Student: The target is the hydrogenase maturation factor HypA from Chrysiogenaceae: MHEFSLIQNLLQQCEYHAEQAGSHKVLAIHVSIGMMAGVEPELFKRAYDTFRQQTVCSDAELEIHWQPLELFCLQCASLTSLHEPRYSCQQCGSTSVRVEKGEDILLMRLEME

The starting binder is a nanobody: EVQLAESGGGLVEPGGSLRLSCAASGRTSGLFLMGWGRQAPGKQRELVATIFPNGATFYVDSVKGRFTISRDNAKNTVYLQMNSLKPEDTAVYYCNAQPPFRLSLSGFSWGQGTQVTVSS

This is the structural model for those sequences.
């Protein structure tokens, strides 16, 4: 996944949502970066700072929220939060798990004028 | 889960045109962003064109003025008209669909791809 494509997508969505809300200025952007999303937060921030100019986000603060891996076990129904890339239930050891969080990059919230 | 089916790829000479189609089926409620990405041999997949439900469009700079994305929301179909094709446009083209608020390409639904080859 390339950081410039992610920033292009972010800015396009910010523009769309601002237009739908009748706003011309975004004040803050909250983004969740999953630990398994393959994106370095520092590189994401630098790309954002590069491309935000002359957009509705030109003055917007970017807040990055790191999201650990969260797994739901299909065998024992345990919910596990992990800071390492291990796709197994920590309660029973099963690999039959559903990923609940930690693999996506999400636009969580926009604050607009 | 939504399924995406691309069609319209092929071999074309430089300067030629192709029209790609992508039909969405399955769980199509809540479709939001639709678009096209492409992947040339040995390169990462890149977004090419995007269209919102309200018809707003975005293009990567290398295709602006040559490619036009459109959608028919009633048919859950997105189109990519590709004009003035160049050898650099040679790639597998993938249709995508994104629910609201997801940014990563791995979070998109992707089709199986259609090959576009531009060569003399």
């Amino acid at each position: 996944m390339h950081e410039f494509s992610l920033i292009q997508n972010l800015l396009q969505q910010c523009e769309y949502h601002a237009e739908q809300a009748g706003s011309h200025k975004v004040l803050a952007i909250h983004v969740s970066i999953g630990m398994m999303a393959g994106v370095e937060p520092e590189l994401f921030k630098r790309a954002y700072d590069t491309f935000r100019q002359q957009t509705v986000c030109s003055d917007a603060e970017l807040e990055i929220h790191w999201q650990p891996l969260e797994l739901f076990c299909l065998q024992c129904a345990s919910l596990t939060s992990l800071h390492e890339p291990r796709y197994s239930c920590q309660q029973c050891g099963s690999t039959s798990v559903r990923v609940e969080k930690g693999e996506d990059i999400l636009l969580m919230r926009l604050e607009m004028e | 889960e939504v399924q995406l089916a691309e069609s319209g790829g092929g071999l074309v000479e430089p300067g030629g045109s192709l029209r790609l189609s992508c039909a969405a089926s399955g769980r199509t409620s809540g479709l939001f962003l639709m678009g096209w990405g492409r992947q040339a041999p040995g390169k990462q997949r890149e977004l090419v064109a995007t269209i919102f439900p309200n018809g707003a469009t975005f293009y990567v700079d290398s295709v602006k003025g040559r490619f036009t994305i459109s959608r028919d929301n009633a048919k859950n179909t997105v189109y990519l008209q590709m004009n003035s094709l160049k050898p650099e446009d040679t790639a597998v083209y993938y249709c995508n669909a994104q629910p609201p608020f997801r940014l990563s390409l791995s979070g998109f639904s992707w089709g199986q791809g259609t090959q576009v080859t531009v060569s003399s």

How does it sit on the target?

Tutor: It has no reliably predicted position. Every structure and outcome here comes from computation, not from measurement. Numbering runs sequentially along each chain, without an antibody scheme. Each design is built on and compared with the best so far, the reference, initially this nanobody.

Student: Does changing Gln98 to Tyr and Ser106 to Tyr, in the binder's CDR3, tighten its hold?

Tutor: Seemingly not; its predicted grip loosens. It still has no settled position, so contacts cannot explain why.

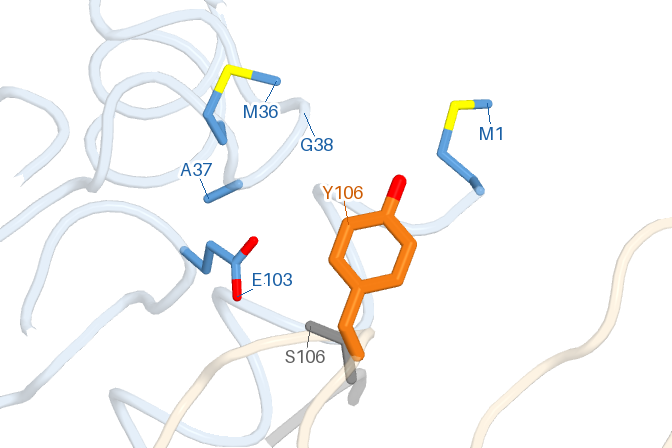
Ser106 to Tyr near target Met1, Met36 and Glu103, with the old side chain gray, the new one orange and target residues blue. These views use one predicted model apiece and draw its polar contacts as dashes; the text counts only contacts that most of the models share.

Student: Weaker or stronger: Phe58 to Lys in CDR2, with Phe108 to Tyr in CDR3?

Tutor: Weaker, as modelled. Adding a charge and a hydroxyl leaves the placement uncertain.

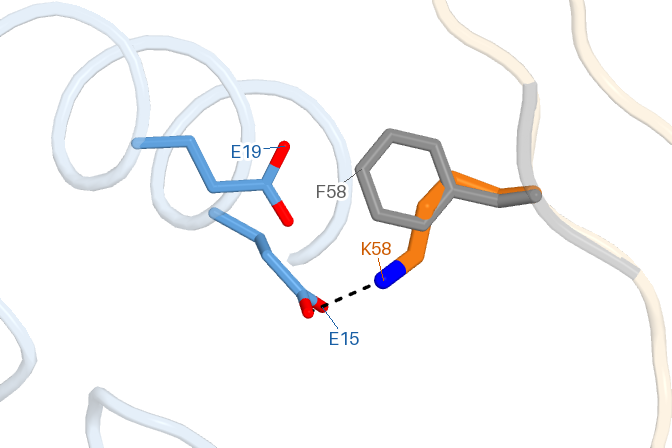
Phe58 to Lys near target Glu15 and Glu19, with the old binder laid onto the new pose.

Student: What would you anticipate from Phe101 to Ile and Leu105 to Val in CDR3?

Tutor: A predicted decline. These smaller, beta-branched side chains bring no dependable interface.

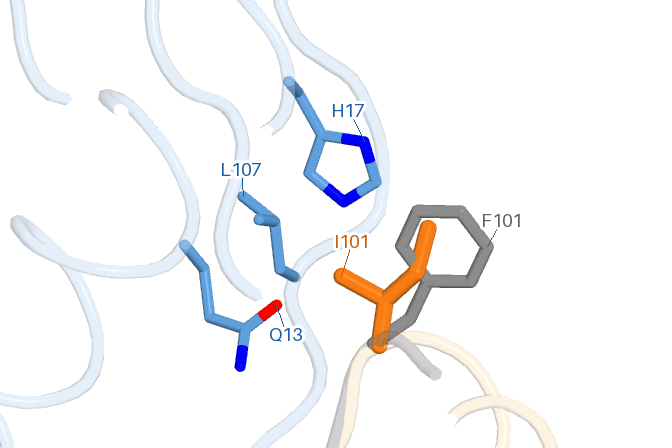
Phe101 to Ile beside target Gln13, His17 and Leu107.

Student: Does Phe58 to Asp in CDR2, with Arg102 to Gly in CDR3, give a firmer grip?

Tutor: Apparently not; the computed grip slackens. The binder becomes more negative and remains without a clear site.

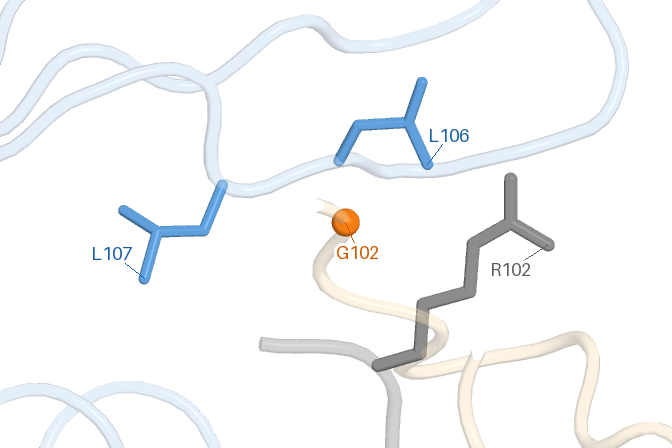
Arg102 to Gly near target Leu106 and Leu107, with the old binder superimposed on the new pose.

Student: Weaker or stronger with Phe32 to Leu in CDR1 and Phe108 to Leu in CDR3?

Tutor: Weaker, by prediction. Both aromatic rings go, but the pose is too doubtful to interpret.

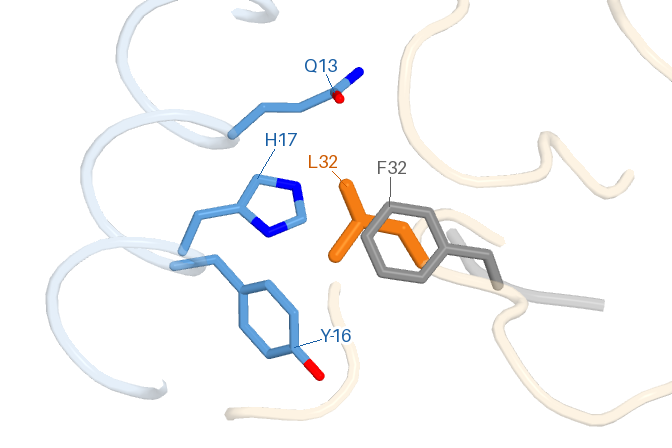
Phe32 to Leu beside target Gln13, Tyr16 and His17.

Student: What should I expect from Phe58 to Val in CDR2 and Leu105 to Asn in CDR3?

Tutor: A decline in modelled binding, with no trustworthy contacts to account for it.

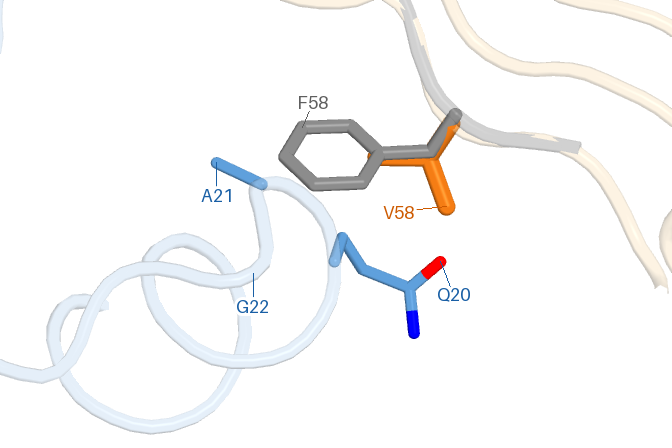
Phe58 to Val near target Gln20, Ala21 and Gly22, with the old binder overlaid on the new pose.

Student: Does the binder hold tighter with Asn54 to Met in CDR2 and Leu103 to Thr in CDR3?

Tutor: Seemingly not; its predicted hold weakens, and where it sits stays unresolved.

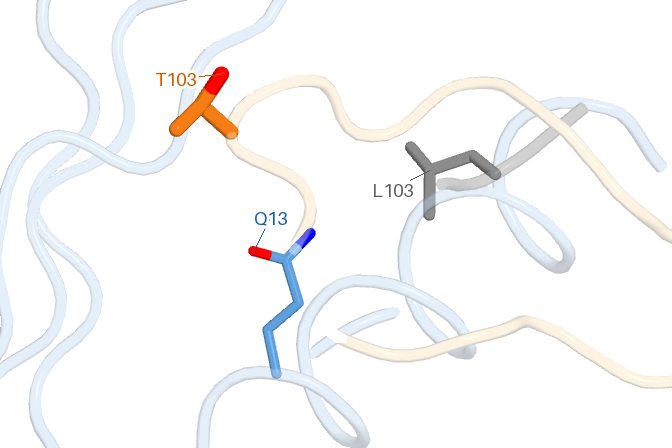
Leu103 to Thr near target Gln13, with the old binder aligned to the new pose.

Student: Weaker or stronger: Phe32 to Arg in CDR1, plus Phe101 to Val in CDR3?

Tutor: Weaker in the model, again without a convincing pose. The starting design is still the reference.

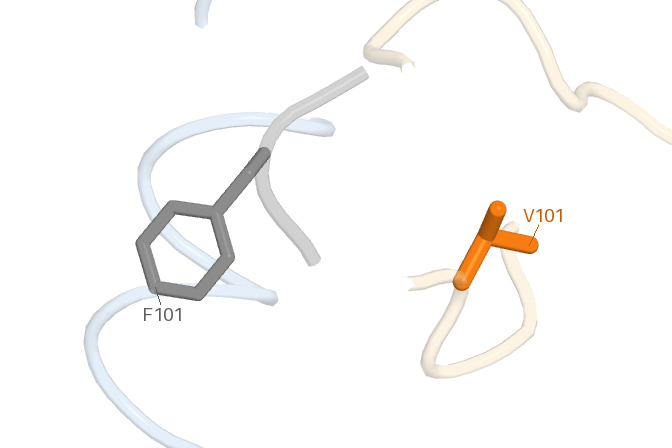
Phe101 to Val, with the old binder laid onto the new pose and no target residue close enough to draw.

Student: What would you anticipate from Leu103 to Ile and Leu105 to Pro in CDR3?

Tutor: A predicted improvement, and both carry forward. The binder now has a defined position. Its Ile103 nestles against the target's helix residues Leu6, Asn9 and Leu10 and strand residues Ile105 and Leu107, and its backbone hydrogen-bonds to that of Ile105. Binder Pro105 only grazes target Leu6. Isoleucine may fit this largely hydrophobic groove while proline stiffens the loop, but their effects cannot be separated.

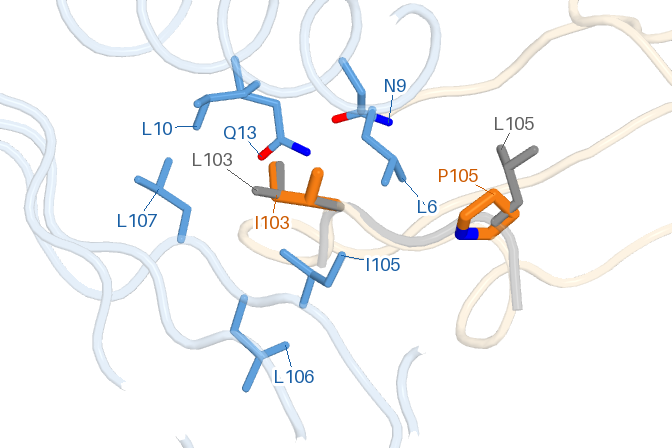
Leu103 to Ile and Leu105 to Pro, with target Leu6, Asn9, Leu10, Ile105 and Leu107.

Student: Binder Arg102 forms a salt bridge with target Asp104, rests against Leu106 and hydrogen-bonds to Gln13 through its backbone. Does Arg102 to Thr tighten the grip?

Tutor: Seemingly yes, by prediction, and this becomes the reference. Thr102 keeps the Gln13 bond and the Leu106 contact, while binder Ile103 gains a backbone hydrogen bond to target Asn9. The salt bridge is lost, so it appears dispensable. Threonine favors extended backbones, which may help the loop lie along the target's strand.

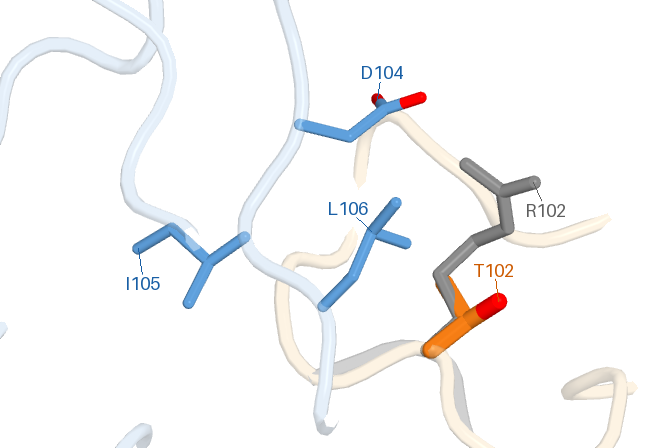
Arg102 to Thr beside target Asp104, Ile105 and Leu106.

Student: In CDR2, Ala56 has no lasting contact, and Phe58 lies against target Gln8 and Gln12. Weaker or stronger with Ala56 to Lys and Phe58 to Tyr?

Tutor: Stronger, as computed, so both stay. Lys56 forms salt bridges with target Glu15 and Glu19. Tyr58 loses the Gln8 contact, keeps Gln12 and hydrogen-bonds to Glu15. A positive charge and a hydroxyl both plausibly suit this acidic stretch of helix, though either could supply most of the gain.

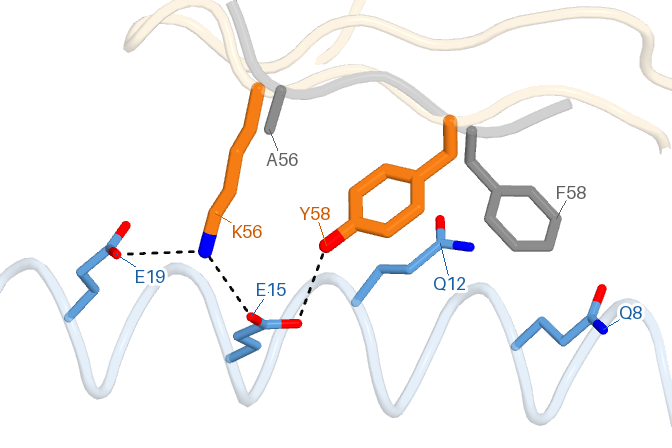
Ala56 to Lys and Phe58 to Tyr, with target Gln8, Gln12, Glu15 and Glu19.

Student: Gly30 in CDR1 makes no steady contact. Phe101 in CDR3 leans on target His17 and Leu107, with backbone hydrogen bonds to Gln13 and Leu107. What would you expect from Gly30 to Asp and Phe101 to Gly?

Tutor: An improvement in predicted binding, giving a new reference. Asp30 finds no steady partner either. Gly101 gives up the ring's packing but keeps both backbone bonds, suggesting that the main chain is what matters here. Glycine may let the loop settle with less strain, but the contacts don't explain the gain, and Asp30 could contribute.

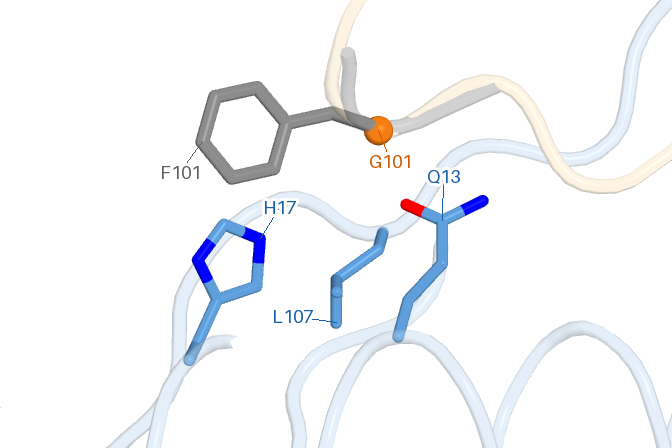
Phe101 to Gly beside target Gln13, His17 and Leu107.

Student: Thr28 in CDR1 has no persistent contact with the target. Does the Thr28 to Val design hold on more tightly?

Tutor: Seemingly not; its modelled grip stays similar. Valine doesn't engage the target either, which probably explains why trading a hydroxyl for a methyl matters little. The reference keeps Thr28.

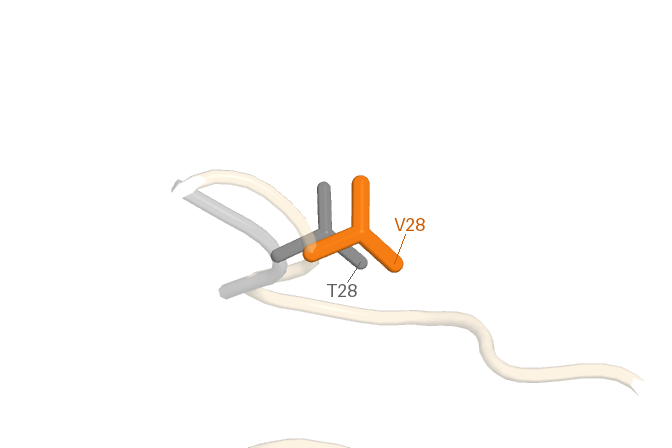
Thr28 to Val, with no target residue near enough to draw.

Student: Binder Phe32 touches target Gln13 and Tyr16. Binder Ile103 fills the groove, now touching Leu106 too, with backbone bonds to Asn9 and Ile105. Weaker or stronger with Phe32 to Leu and Ile103 to Leu?

Tutor: Weaker, by prediction, so neither is kept. Leu32 reaches Tyr16 but not Gln13. Leu103 retains its backbone bonds but loses target Leu6, and binder Ser104 loses its backbone pairing with target Ile105. Leucine may cover less helix than the ring does, or fit the groove less snugly than isoleucine, or both.

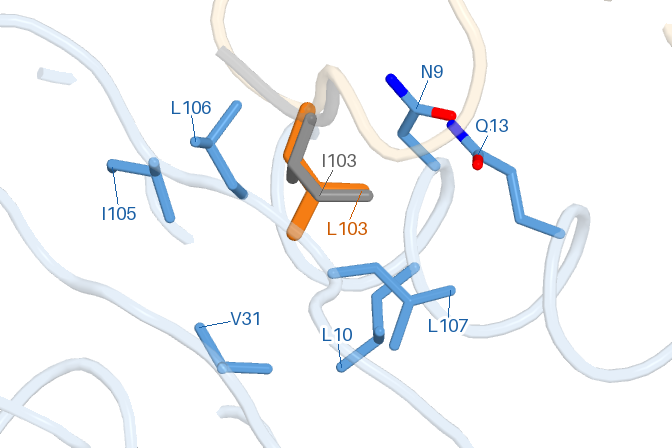
Ile103 to Leu among target Asn9, Leu10, Gln13, Ile105, Leu106 and Leu107.

Student: Phe52 in CDR2 sits against target Gln12, Gln13 and Tyr16. What outcome would you anticipate from Phe52 to Arg?

Tutor: A large predicted decline, so Phe52 stays. Arg52 forms salt bridges with target Glu15 and Glu19, touches Glu15 and Tyr16, and hydrogen-bonds to the backbone of Gln12. Binder Thr50 gains a hydrogen bond to target Gln12, and binder Ile103 a contact with Gln13. However, position 52 stops packing against Gln12 and Gln13, while binder Leu33 and Asn54 lose target Gln13 and Tyr16 respectively. The new polar contacts probably cannot replace that close fit, especially as binder Lys56 already pairs with those glutamates in the reference.

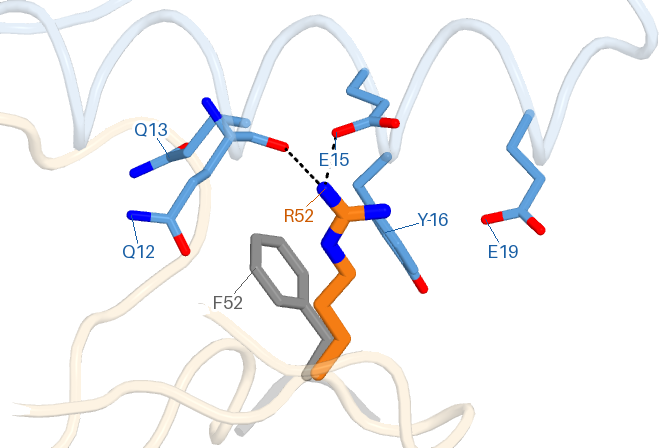
Phe52 to Arg with target Gln12, Gln13, Glu15, Tyr16 and Glu19.

Student: With binder Phe32 on target Gln13 and Tyr16, and binder Ile103 in the groove, do Phe32 to Val and Ile103 to Thr tighten the hold?

Tutor: Apparently not; the computed grip loosens sharply, and the reference stands. The binder can no longer be placed with confidence. Threonine would bring a hydroxyl into a hydrophobic site, and valine lacks the ring's reach, so either or both may be responsible.

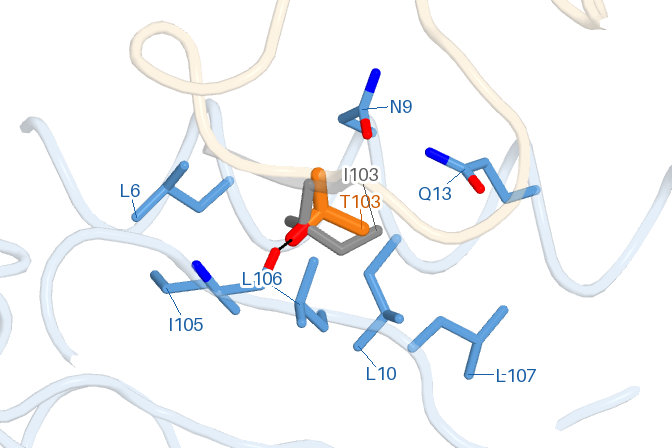
Ile103 to Thr with target Leu6, Asn9, Leu10, Ile105 and Leu107.

Student: Binder Thr102 now just bonds to target Gln13 through its backbone. Binder Ser106 hydrogen-bonds to target Asp104 and the backbone of Glu103. Weaker or stronger with Thr102 to Val and Ser106 to Lys?

Tutor: Neither, as predicted, so the reference is unchanged. Val102 keeps the backbone bond and rests against target Leu106. Lys106 loses serine's hydrogen bonds and merely brushes target Met36, Glu103 and Asp104, forming no salt bridge despite the nearby acids. A gain and a loss may cancel, or both substitutions may matter little.

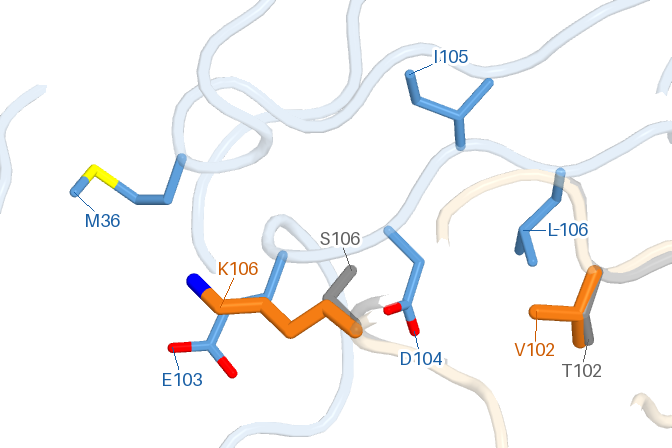
Thr102 to Val and Ser106 to Lys, with target Met36, Glu103, Asp104 and Leu106.

Student: Which design is best overall?

Tutor: The one combining Gly30 to Asp, Ala56 to Lys, Phe58 to Tyr, Phe101 to Gly, Arg102 to Thr, Leu103 to Ile and Leu105 to Pro. It has a confidently modelled interface and far better predicted binding than the start: EVQLAESGGGLVEPGGSLRLSCAASGRTSDLFLMGWGRQAPGKQRELVATIFPNGKTYYVDSVKGRFTISRDNAKNTVYLQMNSLKPEDTAVYYCNAQPPGTISPSGFSWGQGTQVTVSS

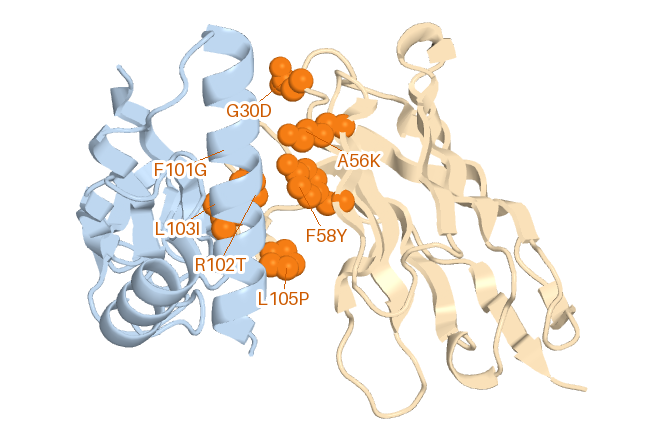
The whole final complex, with the target pale blue, the binder pale orange and side chains that differ from the start as orange spheres.

Student: So what does this target want from a binder?

Tutor: The predictions favor a CDR3 whose backbone, at Gly101, Ile103 and Ser104, pairs with the target's strand at Ile105 and Leu107. Binder position 103 appears to need a well-fitting hydrophobic side chain, with isoleucine preferred. Small residues serve at 101 and 102, while binder Gln98 hydrogen-bonds to target Asn9, and binder Ser106 and Gly107 to target Asp104.

Along the helix, they favor aromatic binder residues at 32 and 52 against target Gln13 and Tyr16, supported by binder Leu33, Pro53 and Asn54. Lysine at 56 and tyrosine at 58 complement the target's acidic patch at Glu15 and Glu19.

They argue against arginine at binder position 52, and against shrinking Phe32 while reshaping Ile103 or making it polar. Salt bridges alone are a poor guide here: they seem most useful when the packing and backbone pairing stay intact.